The target is an acetyltransferase from an unclassified Nocardia, or possibly one domain of it.

Target sequence: MVELRYLTECPEAVQSKVRTWAGTEEFAKQVAPDFVLGYEPGVETGVHLGNEVRPGKSRRQHNWVIFADDQPVGVVFASIQDQPDPDSAETEDPTDYPCLGTATYIDLSHRGRKYASASKQAISEHEVARGVRSFRCMIRANNPDSLSAIEKAGYECFWTEHVPGEADRLHFRRRIEGRSDQST

Starting minibinder sequence: SIIEKIKEEAKKILEENKDSREIAALKLLELKKKYNNDYAIEAIEIDGEVNVFVFPASEQGDNY

Structure prediction before any mutation:
Amino acid sequence: MVELRYLTECPEAVQSKVRTWAGTEEFAKQVAPDFVLGYEPGVETGVHLGNEVRPGKSRRQHNWVIFADDQPVGVVFASIQDQPDPDSAETEDPTDYPCLGTATYIDLSHRGRKYASASKQAISEHEVARGVRSFRCMIRANNPDSLSAIEKAGYECFWTEHVPGEADRLHFRRRIEGRSDQST
Amino acid sequence: SIIEKIKEEAKKILEENKDSREIAALKLLELKKKYNNDYAIEAIEIDGEVNVFVFPASEQGDNY
């Protein structure tokens, strides 16, 4: 349904459209974006603004434009973490790693067509998901449409983050059956 | 306004630490804690220029 193309490999007109989206507060509110939109495919980085990843912790980044009917409709940023954070290893299940987390922005004029959900399916079938044991995302408790969509996609809530004065942050994961057999 | 003050502090941190994304990120985390985590601070680099957004944390959307 949708196609993913690396942002840096898209034609200039497409990259310019993404830069227009990225210049808005609406984009910033919808995404915990990478610090740099121009990351090359698979670049390692230890830090992302908007998440609490500590220095020296490796993440592999993939910045894609989402295409539907040959039109750019949004972006998805995938961060692959190969091991649990050392600071939280006691509460993490190491069999979930490598894990792949996403942040997605769909242009306002293209919303309501399930493109965000379609992009998650495309990522799960992508070469970069080879070896990934789980997929993760965070959805706020006051967003019933996203909650319904993620549960239908086979994700389960595995942790609730309570933030005073705000809606709870529900952390979802989808474990990939059989992936560990393929990596041995 | 407090949002504009935080935004200027964030821009200064990013400018002073443009050579180390790790140090910049740690200082931005400290800045969030200085204001009791009441505000989200997001930075997006476009064509070598970093755009900074500061807004109430309650308005931050999903990582979907």
């Amino acid at each position: 349904m949708v196609e993913l193309r690396y942002l840096t490999e898209c034609p200039e007109a497409v990259q310019s459209k993404v830069r227009t989206w990225a210049g808005t507060e609406e984009f910033a509110k919808q995404v915990a974006p990478d610090f740099v939109l121009g990351y090359e495919p698979g670049v390692e980085t230890g830090v992302h603004l908007g998440n609490e990843v500590r220095p020296g912790k490796s993440r592999r980044q993939h910045n894609w434009v989402i295409f539907a009917d040959d039109q750019p409709v949004g972006v998805v940023f995938a961060s692959i973490q190969d091991q649990p954070d050392p600071d939280s290893a006691e509460t993490e299940d190491p069999t979930d790693y490598p894990c792949l987390g996403t942040a997605t922005y769909i242009d306002l004029s293209h919303r309501g067509r399930k493109y965000a959900s379609a992009s998650k399916q495309a990522i799960s079938e992508h070469e970069v998901a080879r070896g990934v044991r789980s997929f993760r995302c965070m959805i706020r408790a006051n967003n019933p449409d996203s909650l319904s969509a993620i549960e239908k996609a086979g994700y389960e809530c595995f942790w609730t983050e309570h933030v005073p004065g705000e809606a709870d942050r529900l952390h979802f994961r989808r474990r990939i059956e059989g992936r560990s057999d393929q990596s041995t | 306004s407090i949002i504009e003050k935080i935004k200027e502090e964030a821009k200064k941190i990013l400018e002073e630490n443009k050579d180390s994304r790790e140090i910049a990120a740690l200082k931005l985390l400290e800045l969030k804690k200085k204001y009791n985590n009441d505000y989200a601070i997001e930075a997006i680099e476009i064509d070598g220029e970093v755009n900074v957004f500061v807004f109430p944390a309650s308005e931050q959307g999903d990582n979907y």

Every structure and binding change described here was predicted by computation rather than measured.

## Design 1: positions 42 and 54

The starting binder, the first baseline, received two swaps: E to W at position 42 and V to Y at position 54. On its first strand, E42 had rested against target A28 and P33; on its second, V54 had grazed target E25. Predicted binding fell sharply, and the pair was dropped. The binder could not be placed reliably, perhaps because one or both large rings did not fit.

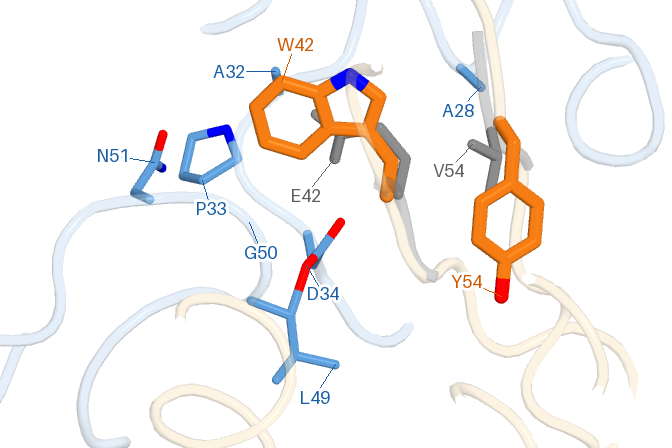
E to W at position 42 and V to Y at position 54, with old side chains gray, new ones orange, and target residues including A28 and P33 blue. The close-ups each come from a single predicted structure, whose polar contacts are dashed; the discussion ignores those that don't recur across predictions.

## Design 2: positions 14, 22 and 45

The swaps were L to V at position 14, E to K at position 22 and E to M at position 45. In the binder's helices, L14 had no lasting contact and E22 touched target V47; strand residue E45 lay against target V36 and made backbone hydrogen bonds with F35 and L37. Compared with the baseline, the design lost predicted affinity and was set aside. M45 only brushed target L37, and K22 target N51 and E52. Lost strand pairing may explain the decline, though no swap was tested alone.

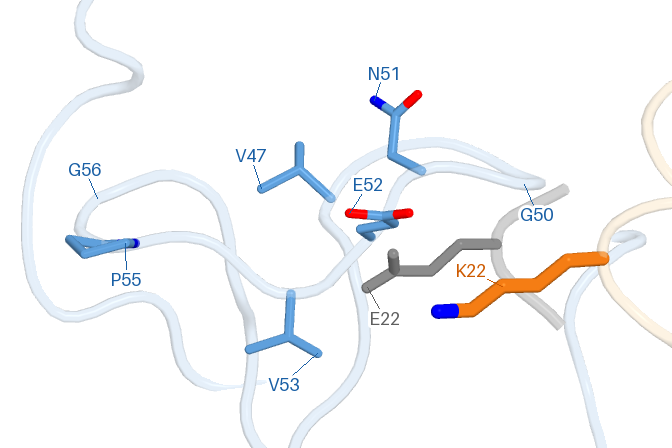
E to K at position 22, with target V47, N51 and E52.

## Design 3: position 29

Swapping L to I at position 29 altered a second-helix residue that grazed target E52. The modeled complex suggested essentially unchanged binding, and the baseline stood. I29 made no lasting contact, while binder R21 reached target L49. This peripheral position apparently accepted either isomer.

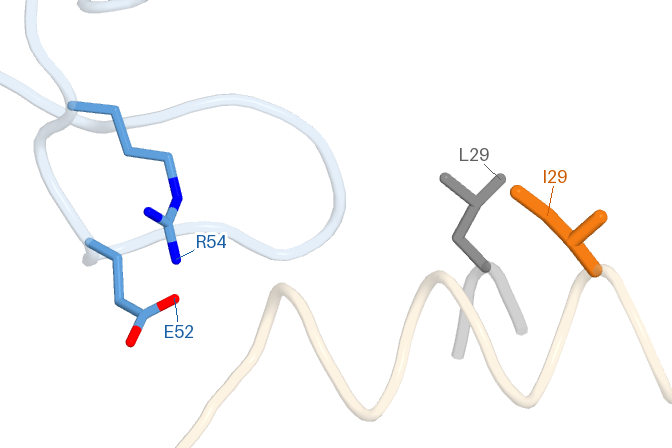
L to I at position 29, with target E52 and R54.

## Design 4: position 63

In the binder's tail, N to Y at position 63 replaced a residue that lay against target M138 and paired with its backbone. Predicted binding went up, and this design became the baseline. Y63 kept both interactions and reached target A32, while binder Y64 gained contact with target C137. The larger ring probably covered additional nonpolar surface without disturbing the backbone pairing.

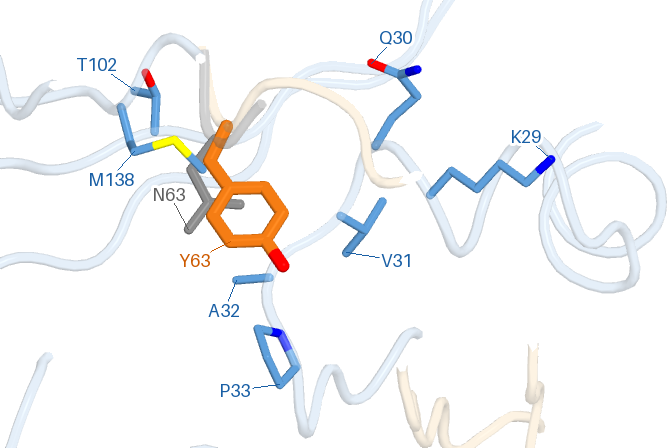
N to Y at position 63, with target A32 and M138.

## Design 5: positions 60 and 64

This design combined Q to L at position 60 with Y to F at position 64. Q60 had hydrogen-bonded to target R140 and R169, and the terminal Y64 had nestled among target A116, K120, C137 and I150. Predicted affinity was about that of the baseline, which was retained. L60 lay against target R140 and E166, perhaps offsetting its lost side-chain hydrogen bonds. F64 occupied the same pocket, suggesting that the hydroxyl was dispensable.

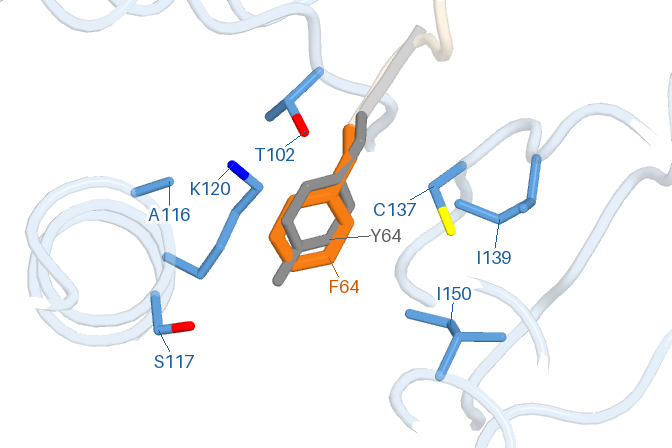
Y to F at position 64, with target A116, K120, C137 and I150.

## Design 6: position 55

On the second strand, F to I at position 55 removed a ring lying across target helix residues E25, A28 and K29. The model indicated looser binding, and the swap was dropped. I55 touched the same residues, but binder E59 no longer leaned on target K29. A branched side chain probably covered this helix less well than a flat ring.

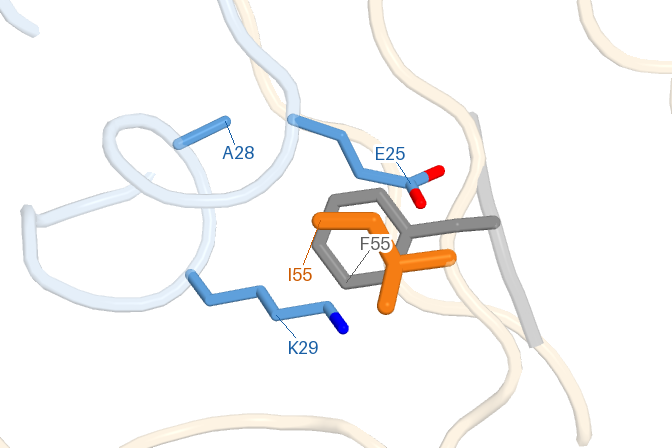
F to I at position 55, with target E25, A28 and K29.

## Design 7: position 62

Swapping D to V at position 62 changed a tail residue that touched target I139 and hydrogen-bonded to target N143, S146 and the R140 backbone. Computed binding dropped steeply, so the baseline stayed. V62 made only glancing contacts, and binder Q60, G61 and Y64 lost backbone hydrogen bonds. The carboxylate likely anchored the whole tail through bonds that valine's side chain cannot form.

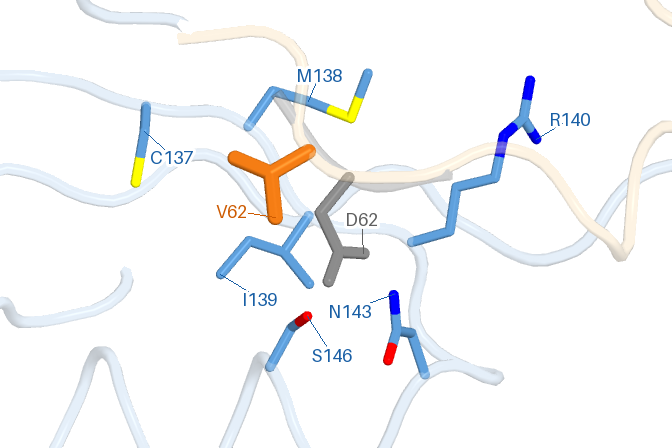
D to V at position 62, with target R140, N143 and S146.

## Design 8: positions 21 and 47

The swaps were R to I at position 21 and D to V at position 47. Helical R21 had touched target L49, and loop residue D47 had formed a salt bridge with target R19. The design showed lower predicted affinity than the baseline and was discarded. I21 had no lasting partner, and V47 touched R19 without pairing with its charge. Either loss could have mattered.

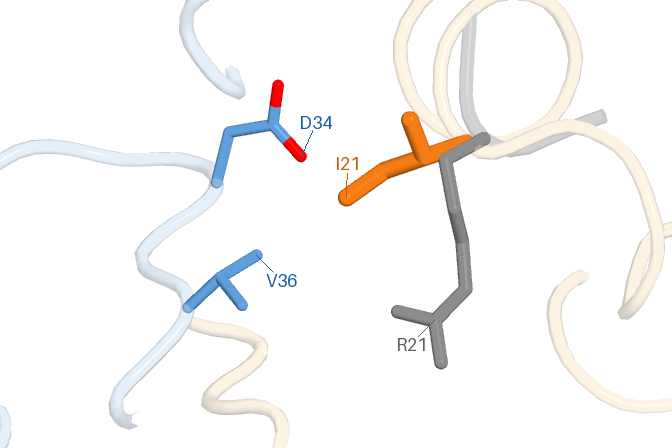
R to I at position 21, with the old binder overlaid on the new pose near target D34 and V36.

## Design 9: positions 20 and 59

Two loops changed, through S to Q at position 20 and E to M at position 59. S20 had grazed target E52; E59 had formed a salt bridge with target K29, close to the like-charged target E25. The modeled complex pointed to weaker binding, and neither swap was kept. Q20 made no lasting contact, while M59 still touched K29. The salt bridge may have been worth more than relief from the repulsion.

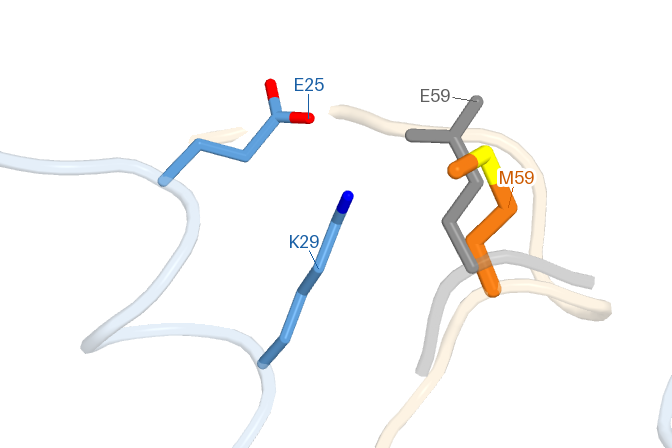
E to M at position 59, with target E25 and K29.

## Design 10: positions 44 and 62

Here I to M at position 44 accompanied D to V at position 62. Strand residue I44 had touched target F27 and A28, while D62 bonded to target R140, N143 and S146. Predicted binding went down, leaving the baseline in place. M44 met target F27 and L37, and the tail again shed backbone hydrogen bonds, consistent with losing its anchor. The contacts did not explain why the decline was milder than with V62 alone.

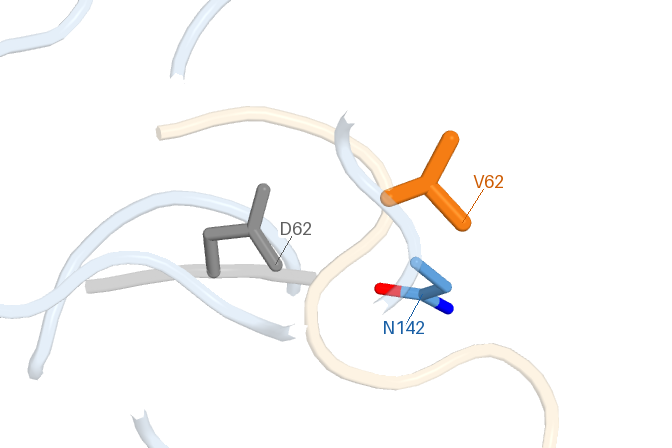
D to V at position 62, with the old binder overlaid on the new pose near target N142.

## Design 11: positions 25, 55 and 61

The swaps were A to Y at position 25, F to H at position 55 and G to E at position 61. Helical A25 had touched target L49, F55 had covered the target helix around A28, and the G61 backbone had bonded to target K29 and R140. Against the baseline, the design showed a large loss of predicted affinity and was dropped. No dependable pose emerged. Crowding at position 25 or 61, or a more polar ring at 55, could each have contributed.

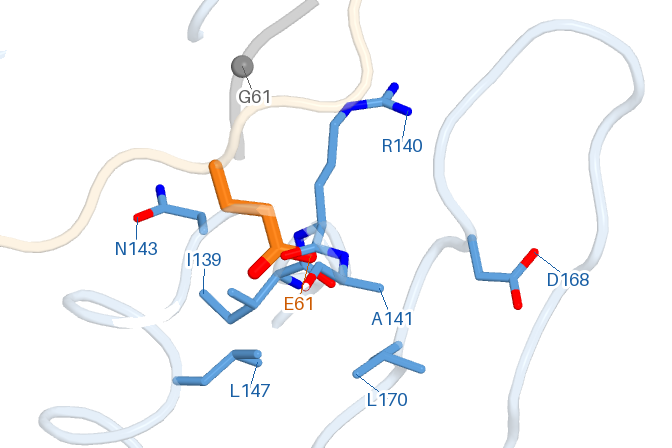
G to E at position 61, overlaid on the baseline pose near target I139, R140 and N143.

## Design 12: position 55

Swapping F to L at position 55 again replaced the ring over target E25, A28 and K29. The model suggested much looser binding, so F55 stayed. Of those partners L55 kept only K29, against which binder E59 no longer rested. As with isoleucine, hydrophobicity alone seemed a poor substitute for the ring's breadth.

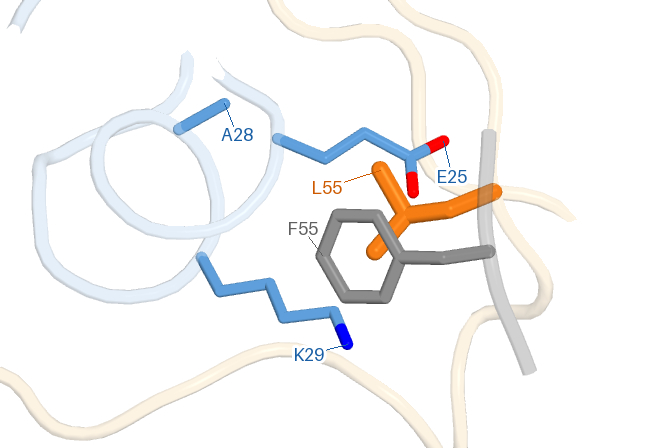
F to L at position 55, with target E25, A28 and K29.

## Design 13: positions 21, 55 and 59

This design carried R to Q at position 21, F to A at position 55 and E to F at position 59. R21 had touched target L49, while F55 and E59 had converged on target K29. Predicted binding fell far below the baseline, which stood. The complex was too uncertain for contacts to be read, but removing both the ring at 55 and the salt bridge at 59 plausibly undid that patch.

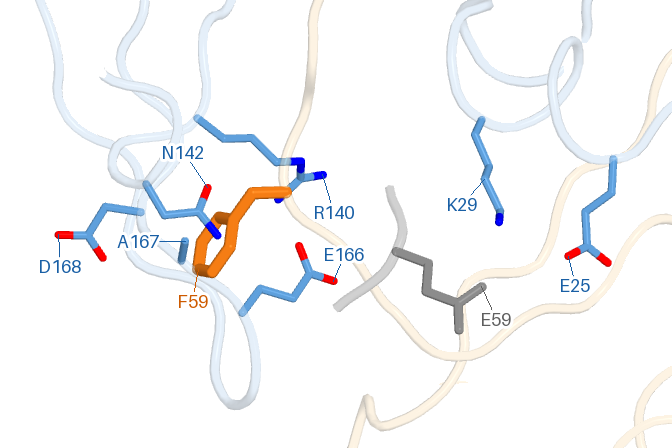
E to F at position 59, overlaid on the baseline pose near target E25, K29 and R140.

## Design 14: positions 21, 43 and 62

The swaps were R to K at position 21, A to S at position 43 and D to K at position 62. R21 had touched target L49, strand residue A43 had paired with the backbone of target D34, and D62 had bonded to target R140, N143 and S146. The binder lost predicted affinity relative to the baseline and was not kept. K21 still met L49, but S43 disengaged and K62 only skimmed the target. Lysine cannot accept hydrogen bonds as aspartate does, which may have contributed.

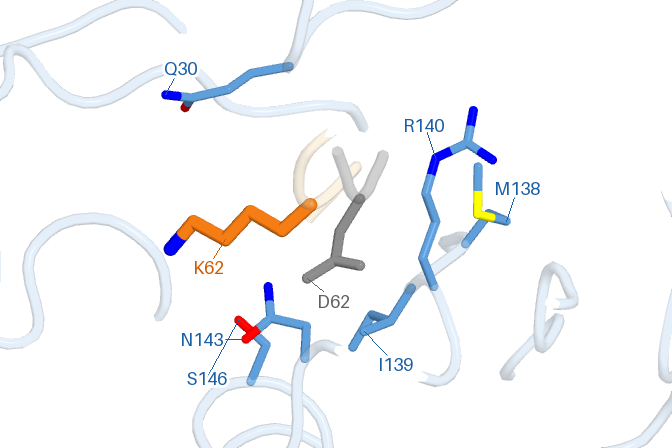
D to K at position 62, with target Q30, R140, N143 and S146.

## Design 15: positions 29, 42 and 60

This design joined L to I at position 29, E to K at position 42 and Q to L at position 60. L29 had no lasting contact, E42 touched target P33, and Q60 bonded to target R140 and R169. The modeled complex suggested tighter binding, and all three swaps entered the baseline.

K42 hydrogen-bonded to the backbone of target A28 and V31, and nearby binder A43 paired with target P33. L60 lay against target R140 and E166, while I29 remained uninvolved. Lysine's amine suits the carbonyls exposed at a helix end, a plausible reason for the gain, although that swap was never tested alone.

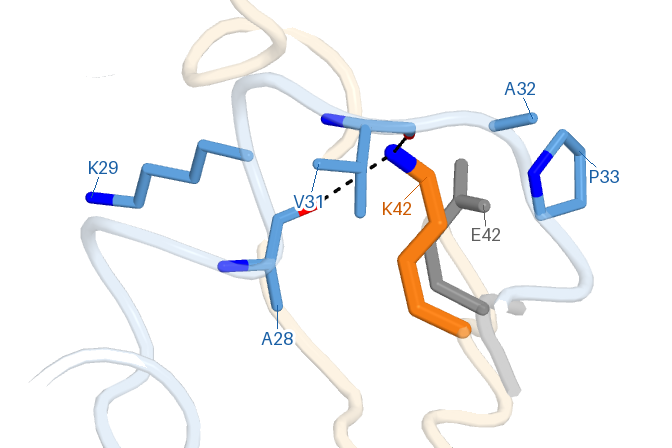
E to K at position 42, with target A28, V31 and P33.

## Design 16: positions 42, 63 and 64

The swaps were K to P at position 42, Y to F at position 63 and Y to L at position 64. K42 had bonded to the target backbone at A28 and V31, Y63 had done so at V31, and Y64 had filled its pocket. Predicted binding went down, and the baseline held. P42 and F63 lacked those side-chain hydrogen bonds, and L64 touched target C137 and I139 but no longer A116, K120 or I150. Any of these losses might have been responsible.

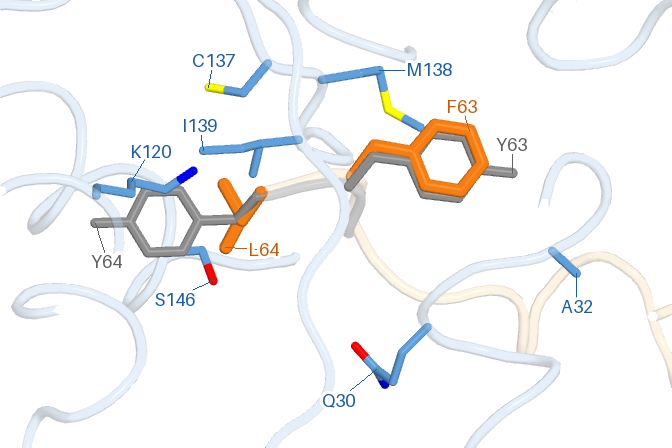
Y to L at position 64 and Y to F at position 63, with target A32, C137, M138 and I139.

## Design 17: positions 14 and 32

The binder's helices received L to V at position 14 and K to R at position 32. L14 had grazed target L49, and K32 had formed a salt bridge with target E166. Compared with the baseline, the binder gained predicted affinity, and both swaps were kept. V14 made no lasting contact. R32 retained the bridge and also rested against E166, despite approaching the positive target R169. Its broader charged group may have helped, but so might altered helix packing around V14.

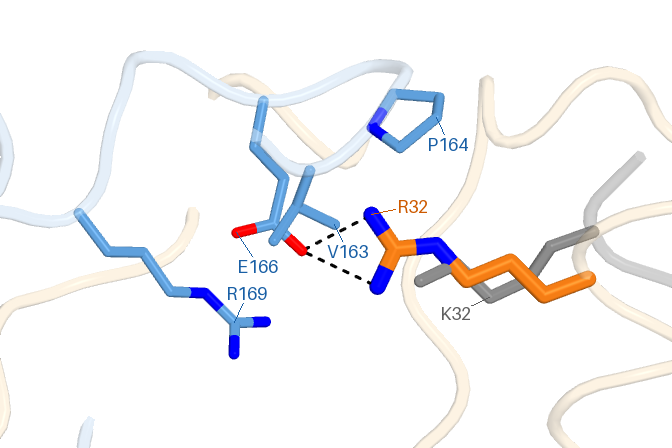
K to R at position 32, with target E166 and R169.

## What the target favors

Design 17 was the best overall, predicted to bind far better than the start through a confidently modeled interface. It carried V14, I29, R32, K42, L60 and Y63.

Final sequence: SIIEKIKEEAKKIVEENKDSREIAALKLIELRKKYNNDYAIKAIEIDGEVNVFVFPASELGDYY

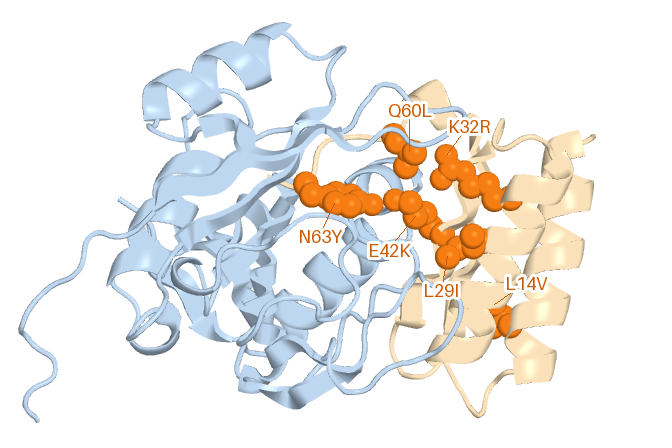
The final complex, with the target pale blue, the binder pale orange, and side chains that differ from the start as orange spheres.

The predictions favored a binder tail with aspartate at 62 to accept hydrogen bonds, tyrosine at 63 against target M138, and an aromatic ring at 64 in the pocket beside target C137. Along the target helix bearing A28 and K29, they favored phenylalanine at binder position 55. With less certainty, because the swaps came in groups, they favored lysine at 42, intact strand pairing at 45, and salt bridges from binder R32, D47 and E59 to target E166, R19 and K29, respectively. Positions 29 and 60 tolerated change. The clearest things to avoid were aliphatic replacements at 55 and loss of the carboxylate at 62.